# A nanobody on the loops and helix of a DNA repair protein

A protein surface that mixes charged and oily groups poses a chemical problem. A binder must displace water to cover it, yet every polar group it buries needs a new partner. The site studied here, on a bacterial methylated-DNA--protein-cysteine methyltransferase, placed acidic, aromatic and aliphatic loop residues beside a stretch of helix.

The target sequence was: MRIQTNYYQDTFESPFGKFSIRSSEHAIEEIKFTDFQQKRTHPLIDQCKKQLEEYFNSQRFEFDLPINMNGTPFQKNVWKALCSIPFGHTVSYQSIAIQLNNHTAARAVGAANGQNPIAIIVPCHRVIGKNGSLTGYAGGIQLKQQLLNLEQSMISL

The starting nanobody (VHH) was: QVQLVESGGGLVQPGGSLRLSCVASGFTVSDYNMNWFRQAPGKEREFVAGVHKNGGPTYYADSVKGRFTVSRDDAKNTVYLQMNSLKPEDTGVYYCKRHDLFEPDSLWGQGTQVTVSS

The predicted pose of the binder on its target:
């Protein structure tokens, strides 16, 4: 009997471009800014696409999906801290480092932020420079600004 | 030991008001994002309103904006949903939920029935 990997993947089309989604049978594991060539759907991916559609239509502020992020303990602590940043708000890299009781770690926080495996759901786009500069984003600074504008339009009046 | 208990539901005429309460036990409500969901018969649960931890912002579904207000009283370990200008489409079971993206089991209350009938 052949052992198959239990990875599922699909693309989601957003107003700001295409996203790839990958999951196991049990959890969402990746959202990236690329298009996959081999599509293998699963109900969990369908739920993720529905929630992303709601997010981009300004109807969802928190995601309710099982997620699994592989990484070092430090990376996971950073990614967990990102999930505490409210929709429509931003924090600095230094603020995350302080939250983790490691106030000298802002550069390392930036590196972990950039290694976020699950874009949007784990909101690395909500971390910016102290002066308000976007500094970087795996999907590009334009996409980061578009995501922030979307979220800010929902909390302004 | 950890639980959420909703109360305050009932039968109300269109245009009326209700205030729902969600009392938490076994954890400190201010440490978590707390959400209200509702479920009409034959439909899936849908988000209604939420309040972020530590006095953070509130959020509302478009269908309830301007009519519903979520709030939190951390001294009483309680979350409220003030529902004004109620409509028949607001009918359903209302649930309080502790949000935790990193825990596979969600903590939900038992629900409280809200019925808006003309």
């Amino acid at each position: 009997m052949r052992i198959q990997t239990n990875y599922y993947q699909d693309t989601f089309e957003s107003p700001f471009g295409k996203f790839s989604i990958r999951s196991s049978e049990h959890a969402i594991e990746e959202i990236k800014f690329t298009d996959f060539q081999q599509k293998r759907t699963h109900p969990l991916i369908d739920q993720c696409k529905k929630q992303l559609e709601e997010y981009f239509n300004s109807q969802r502020f928190e995601f309710d999906l099982p997620i699994n992020m592989n990484g070092t303990p430090f990376q996971k602590n950073v990614w967990k801290a990102l999930c505490s940043i409210p929709f429509g708000h931003t924090v600095s890299y230094q603020s995350i480092a302080i939250q983790l009781n490691n106030h000298t770690a802002a550069r390392a926080v930036g590196a972990a932020n950039g290694q976020n495996p699950i874009a949007i759901i784990v909101p690395c786009h909500r971390v910016i420079g102290k002066n308000g500069s976007l500094t970087g984003y795996a999907g590009g600074i334009q996409l980061k600004q578009q995501l922030l504008n979307l979220e800010q339009s929902m909390i302004s009046l | 030991q950890v639980q959420l208990v909703e109360s305050g539901g009932g039968l109300v005429q269109p245009g009326g008001s209700l205030r729902l309460s969600c009392v938490a036990s076994g954890f400190t409500v201010s440490d978590y994002n707390m959400n209200w969901f509702r479920q009409a018969p034959g439909k899936e649960r849908e988000f209604v309103a939420g309040v972020h931890k530590n006095g953070g912002p509130t959020y509302y579904a478009d269908s309830v904006k301007g009519r519903f207000t979520v709030s939190r009283d951390d001294a009483k370990n309680t979350v409220y949903l003030q529902m004004n200008s109620l409509k028949p489409e607001d009918t359903g079971v209302y649930y309080c939920k502790r949000h935790d993206l990193f825990e596979p089991d969600s903590l939900w209350g038992q629900g409280t029935q809200v019925t808006v009938s003309s």

Nothing was measured in a laboratory: both the structures and the effect of each mutation were computed. Residues are numbered sequentially along each chain, without an antibody numbering scheme.

In the starting model, the nanobody's first binding loop, CDR1, met the target's Glu62. CDR2 lay along the target from Ser84 to His89, while CDR3 reached from the target's Glu62 and Asp64 to its helical Lys80 and Cys83. Each trial mutated the working design, meaning the best nanobody found up to that point, and was judged against it.

## CDR2 and the loop around the target's Pro86

The first trial changed Pro57 to Asp in CDR2, where the proline had rested against the target's Pro86 and His89. The mutation was predicted to be very harmful. No reliable bound arrangement emerged, so the aspartate's contacts were unknown. A plausible reading was that a carboxylate, which is costly to strip of water, suited these rings poorly.

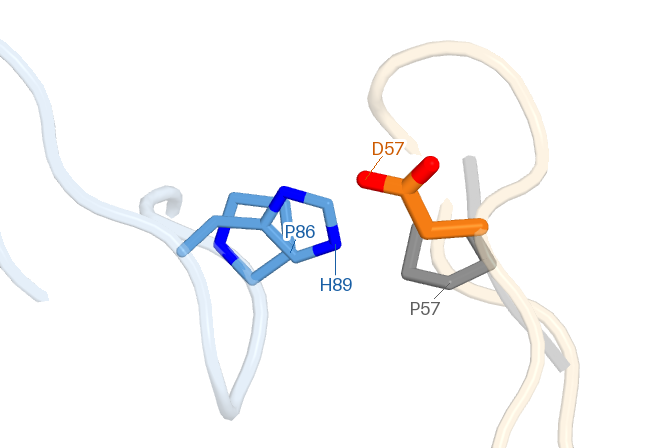
Pro57 to Asp beside the target's Pro86 and His89, with the old side chain in gray, the new one in orange and target residues in blue. Only one of the repeated predictions is pictured each time, with dashes for its possible hydrogen bonds; the text counts only contacts that most of the models share.

Trial 2 changed Pro57 to Ala, offering the same target rings a methyl group. This was expected to reduce affinity. Alanine only grazed Pro86 and His89, although the binder's Asn54 gained a hydrogen bond to the backbone of target Ser84, and the binder's His99 settled against target Asp64. Those gains apparently did not repay the thinner packing at position 57.

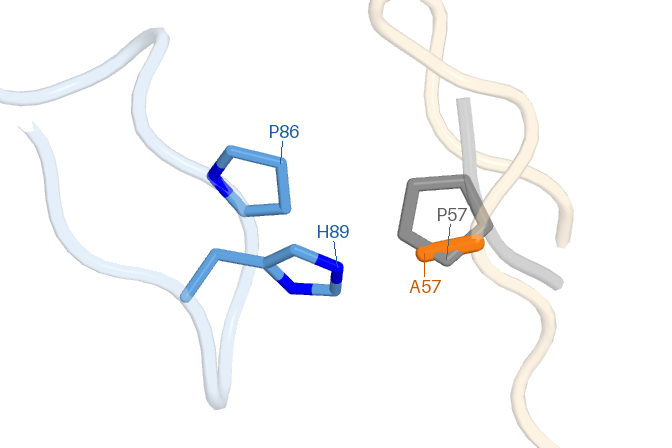
Pro57 to Ala, with the target's Pro86 and His89.

Further along CDR2, trial 3 changed Tyr59 to Arg. The tyrosine had lain against the target's Phe61 and Phe87 and formed a hydrogen bond to the Phe87 backbone. The substitution was expected to reduce affinity sharply, and the nanobody could not be placed with confidence. A flexible, charged chain was probably a poor replacement for a ring among aromatic neighbours.

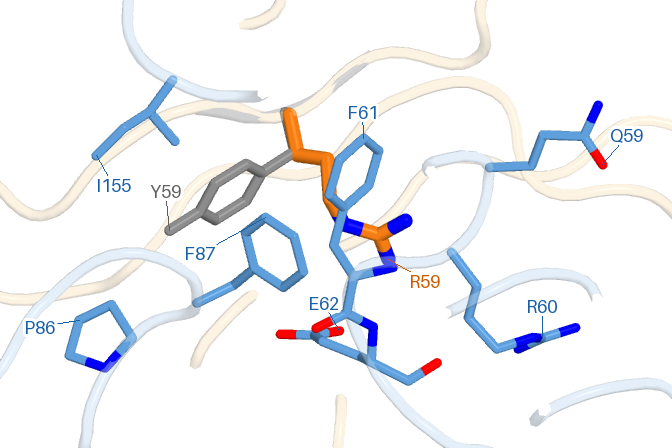
Tyr59 to Arg, laid onto the earlier design's pose, near target residues including Arg60, Phe61 and Phe87.

Trial 4 changed Tyr59 to Ser, keeping a hydroxyl but removing the ring that touched the target's Phe61 and Phe87. It was predicted to be strongly harmful. The model gave no dependable complex, but serine was presumably too short to supply either the packing or the backbone hydrogen bond.

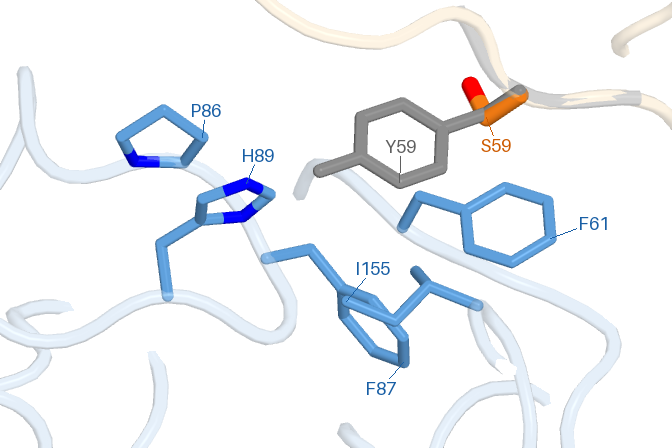
Tyr59 to Ser, laid onto the earlier design's pose, with the target's Phe61, Pro86 and Phe87.

In trial 5, Tyr59 to His presented a smaller aromatic ring to those same target phenylalanines. A large reduction in affinity was expected, and the binding geometry became uncertain. Aromatic character alone therefore seemed insufficient, since histidine is more polar than tyrosine and lacks its reach. Tyr59 stayed.

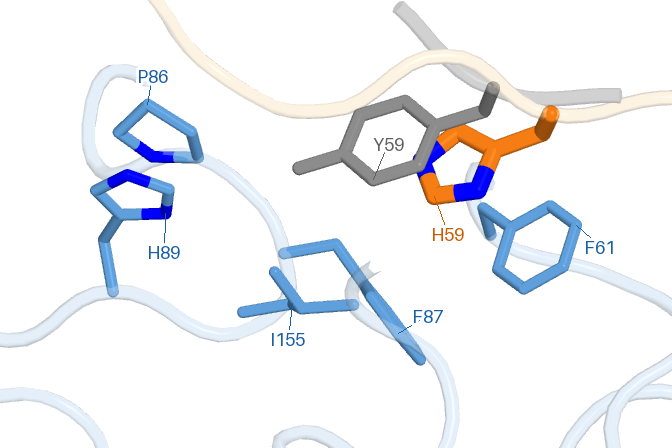
Tyr59 to His among target residues including Phe61, Phe87 and His89.

## The target's helix and its flanks

Trial 6 changed Phe102 to Val in CDR3. The phenylalanine had spanned the target's loop residues Ile67 and Met69 and its helix residues Lys80 and Cys83. This mutation was predicted to be very harmful, leaving no trustworthy picture of the interface. Valine is hydrophobic, but its short side chain branches next to the backbone and may have failed to reach the surface.

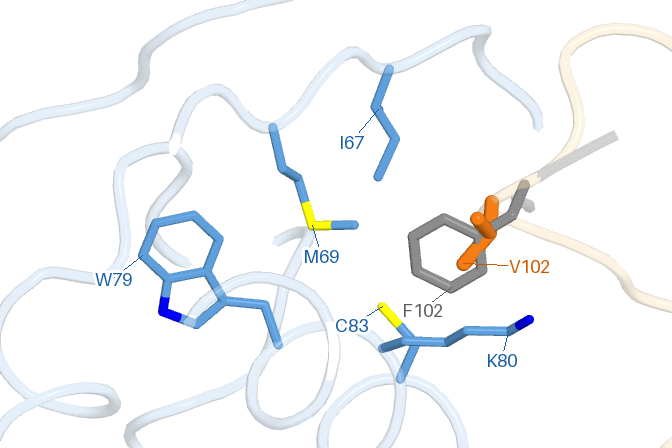
Phe102 to Val, with the target's Ile67, Met69, Trp79, Lys80 and Cys83.

The binder's Lys53, in CDR2, formed a hydrogen bond with Ser84 on the target's helix. Trial 7 changed Lys53 to Ser, which was expected to reduce affinity greatly. No convincing placement of the nanobody was found. The likely difficulty was length, because serine could hardly bridge a gap that lysine had spanned.

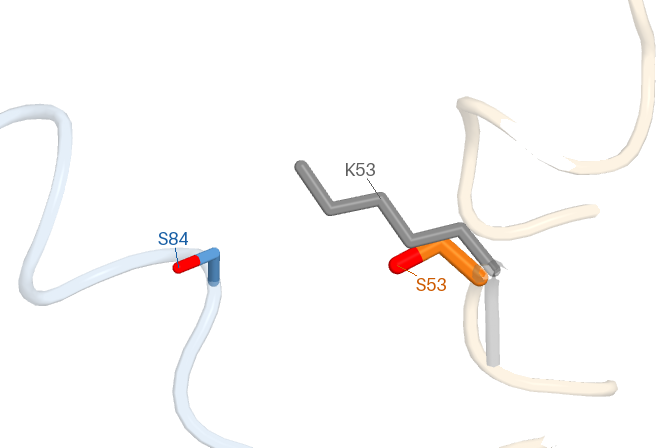
Lys53 to Ser opposite the target's Ser84.

Trial 8 changed Lys53 to Arg, keeping a long, positive side chain at the contact with target Ser84. It was predicted to be harmful, though less so than serine. Arginine merely brushed Ser84, while the binder's His99 gained contact with target Asp64. This suggested that the placement of lysine's amine mattered beyond its charge.

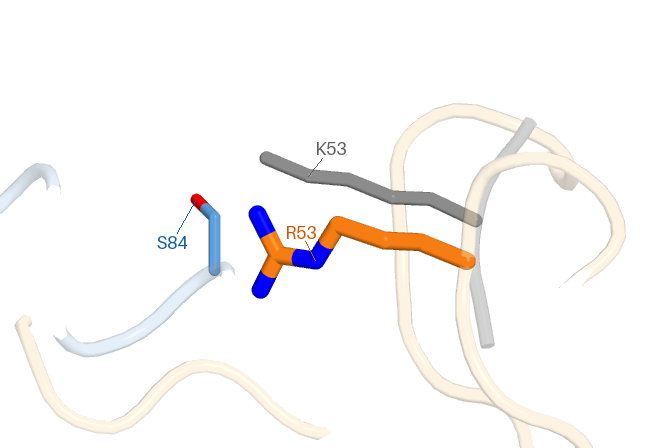
Lys53 to Arg opposite the target's Ser84.

Trial 9, still on the starting sequence, changed Pro57 to Val at the contact with the target's Pro86 and His89. The mutation was predicted to be helpful and entered the working design. Valine kept the packing against both rings. Elsewhere, the binder's Lys53 leaned on target Ser84, its Asn54 bonded to that serine's backbone, and its His99 met target Asp64.

The Asn54 and His99 gains had also appeared with alanine, so they could not explain the result alone. Valine may have combined a backbone freed from proline's constraint with enough nonpolar bulk to maintain contact.

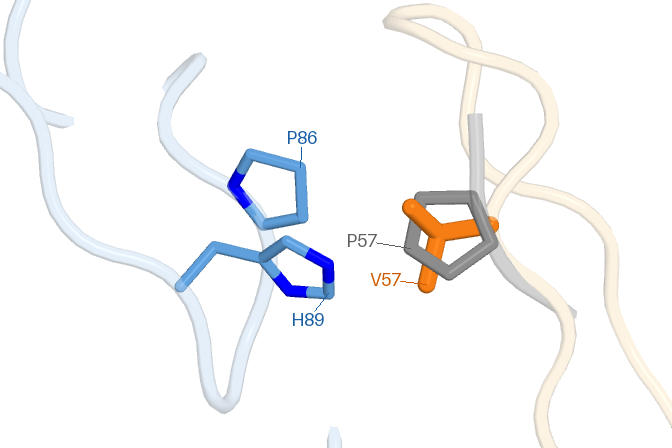
Pro57 to Val, with the target's Pro86 and His89.

With Val57 in place, trial 10 changed Phe102 to Leu, replacing the ring that touched the target's Ile67, Met69, Lys80 and Cys83. This was expected to enhance affinity, and it was carried forward. Leucine touched only Lys80 and Cys83, so the contacts did not explain the gain. Perhaps it offered reach that valine lacked while fitting more easily than a rigid ring.

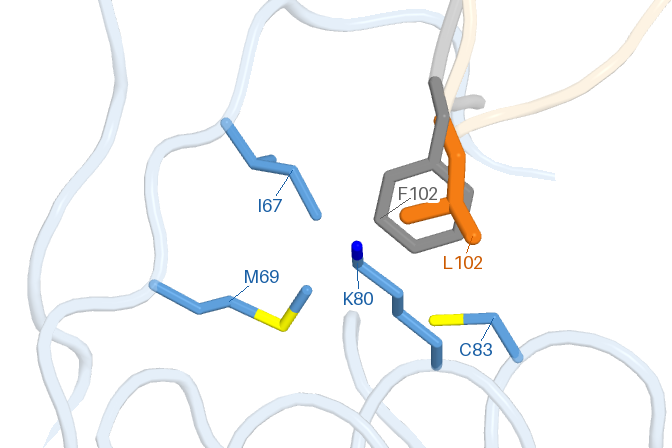
Phe102 to Leu, with the target's Ile67, Met69, Lys80 and Cys83.

Next door in CDR3, Leu101 now nestled among the target's Phe63, Ile67, Cys83 and Ile121. Trial 11 changed Leu101 to Glu and was predicted to be harmful. Of those partners, glutamate retained only Cys83. The binder's Pro104 picked up target Pro66, but its Lys53 stopped packing against target Ser84. A negative charge was probably ill suited to this hydrophobic patch, and leucine remained.

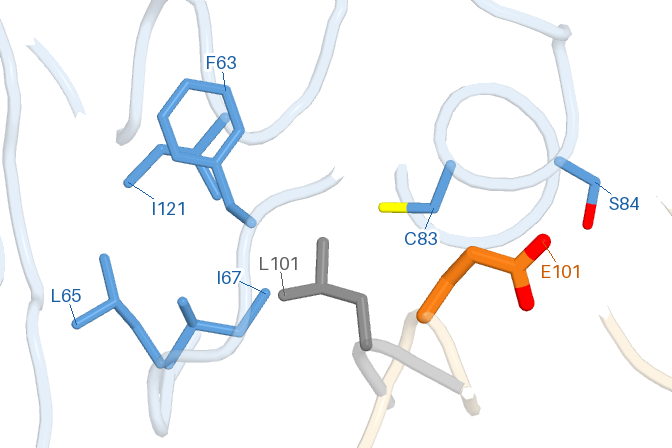
Leu101 to Glu among target residues including Phe63, Ile67, Cys83 and Ile121.

## The loop carrying the target's Phe61 and Glu62

Trial 12 made Tyr59 to Arg in the working design containing Val57 and Leu102. Tyrosine still contacted the target's Phe61 and Phe87, including the Phe87 backbone. The change was expected to reduce affinity severely, and no credible complex resulted. The improvements elsewhere had apparently not made the tyrosine dispensable.

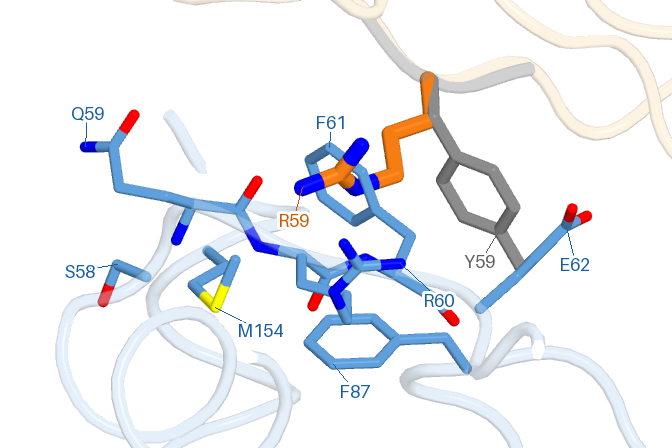
Tyr59 to Arg, laid onto the earlier design's pose, near the target's Arg60, Phe61, Glu62 and Phe87.

At the base of CDR3, Lys97 formed a salt bridge with the target's Asp64. Trial 13 changed Lys97 to Arg. It was predicted to be helpful, and Arg97 joined the working design. Arginine paired with the target's Glu62 as well as Asp64. Meanwhile, the binder's Asn35 lost its hydrogen bond to Glu62, and its Asn54 came against target Pro86. Arginine's broad guanidinium group probably served neighbouring carboxylates better than lysine's compact amine.

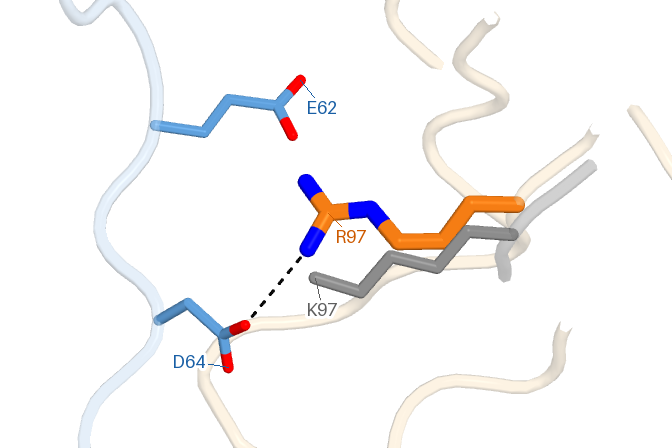
Lys97 to Arg, with the target's Glu62 and Asp64.

Trial 14 made Tyr59 to Arg with Arg97 present, replacing the same ring contacts with target Phe61 and Phe87 and the same backbone bond. It was predicted to be very harmful. This time the model showed a shifted pose, with the new arginine pressed against the target's like-charged Arg60.

The binder's Asn35 regained its bond to target Glu62, and its His52 and Lys53 bonded to the target backbone at Phe87 and Cys83, respectively. However, His52 lost its packing and Lys53 its hydrogen bond at target Ser84, and the binder's framework Phe47 left target Phe61. Repulsion and lost aromatic packing likely outweighed the new bonds.

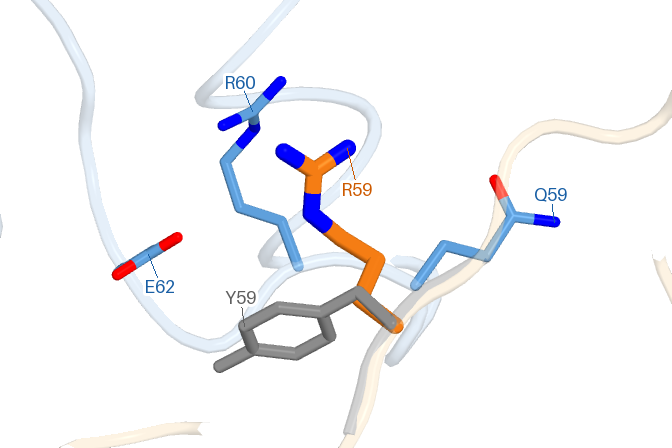
Tyr59 to Arg, with the old binder laid onto the new pose, beside the target's Gln59, Arg60 and Glu62.

## Polar contacts around the target's Ser84 and Glu62

Trial 15 changed Asn54 to Trp in CDR2, where asparagine bonded to the backbone of target Ser84 and touched target Pro86. The mutation was predicted to be harmless but no improvement, so it was not kept. Tryptophan preserved the backbone bond and spread over the target's Ser84, Ile85, Pro86 and Val91. The binder's His52 exchanged packing on Ser84 for a bond to its backbone, while Arg97 lost its bridge to target Glu62. Gains and losses may have cancelled.

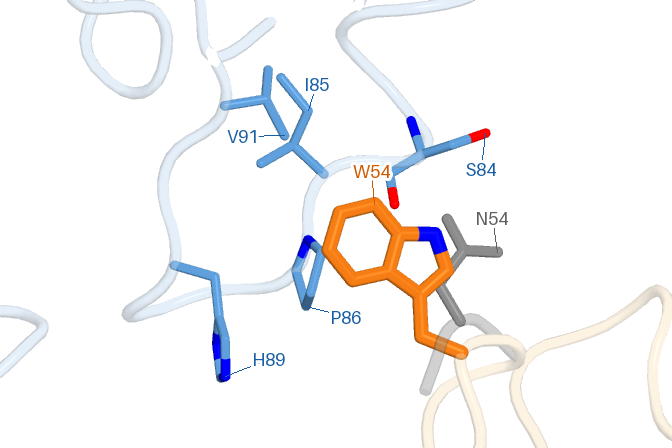
Asn54 to Trp, with the target's Ser84, Ile85, Pro86, His89 and Val91.

Trial 16 changed Asn35 to Ser in CDR1, at a position that by then only skimmed the target's Glu62. This was expected to reduce affinity. Serine made no consistent contact with the target, and the binder's Arg97 lost its bridge to Glu62. Asparagine may have helped organise that pairing, although the same bridge had disappeared without a net cost in the preceding trial.

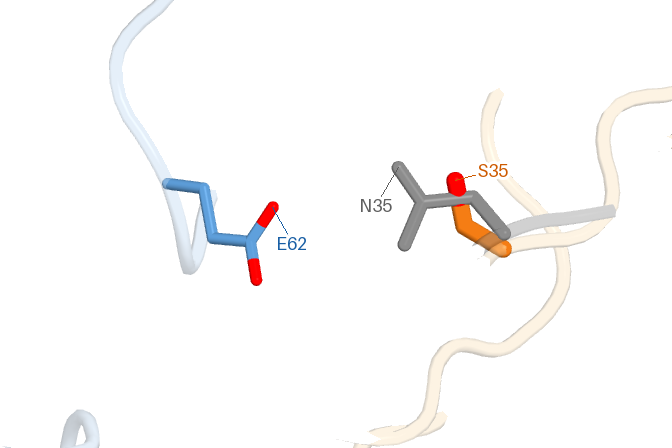
Asn35 to Ser near the target's Glu62.

In trial 17, Asn54 to Arg replaced the residue touching the target's Ser84 backbone and Pro86. Predicted affinity was essentially unchanged, and asparagine stayed. Arginine lay against Ser84 and Pro86 without the hydrogen bond, which suggested that this position could trade one kind of contact for another.

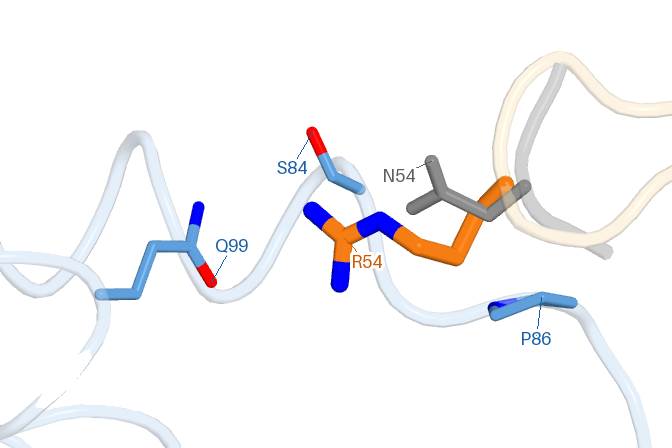
Asn54 to Arg, with the target's Ser84, Pro86 and Gln99.

In CDR3, His99 rested against the target's Glu62 and Asp64 and bonded to the backbone of Phe63 between them. Trial 18 changed His99 to Lys. The mutation was predicted to be strongly harmful. Lysine kept only the packing against Asp64, while the binder's Arg97 lost its bridge to target Glu62 and its Leu101 parted from target Cys83. Even beside acidic residues, positive charge apparently could not replace the ring's shape and hydrogen bond.

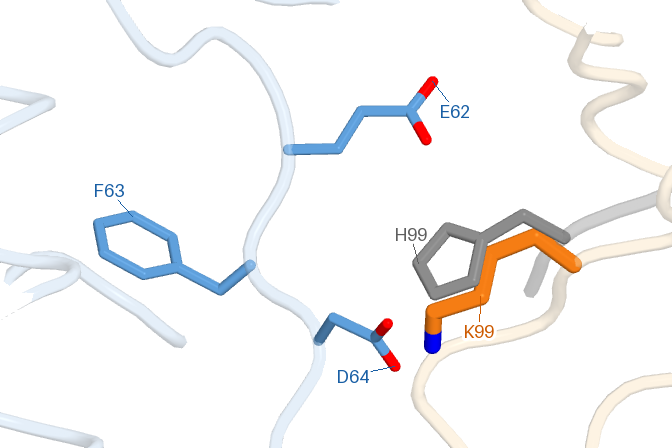
His99 to Lys, with the target's Glu62, Phe63 and Asp64.

## The interface as a whole

The best design overall carried Pro57 to Val, Lys97 to Arg and Phe102 to Leu. Together they were expected to enhance affinity greatly over the start, and the interface was modelled with confidence.

Its sequence was: QVQLVESGGGLVQPGGSLRLSCVASGFTVSDYNMNWFRQAPGKEREFVAGVHKNGGVTYYADSVKGRFTVSRDDAKNTVYLQMNSLKPEDTGVYYCRRHDLLEPDSLWGQGTQVTVSS

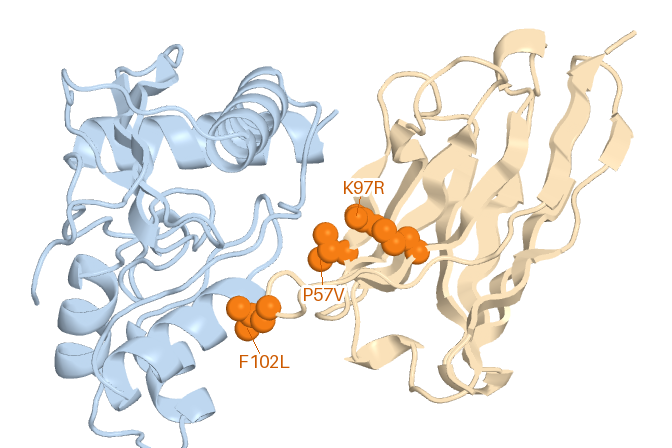
The whole final complex, with the target in pale blue, the binder in pale orange and side chains that differ from the start as orange spheres.

On the target's nonpolar surfaces, the predictions favored side chains of well-matched size. These were the binder's Tyr59 against target Phe61 and Phe87, Val57 against target Pro86 and His89, Leu101 in the patch around target Ile67, and Leu102 beside target Lys80. For the polar contacts, they favored Lys53 reaching target Ser84, His99 bonding to the target's Phe63 backbone, and Arg97 spanning target Glu62 and Asp64, with the binder's Asn35 retained nearby. Binder position 54 accepted tryptophan or arginine without benefit.

The predictions argued against the charged replacements tried at binder positions 57, 59 and 101, and against short side chains at 35, 53, 57, 59 and 102. They also cautioned against assuming that similar residues were interchangeable: histidine did not stand in for Tyr59, arginine for Lys53, or lysine for His99.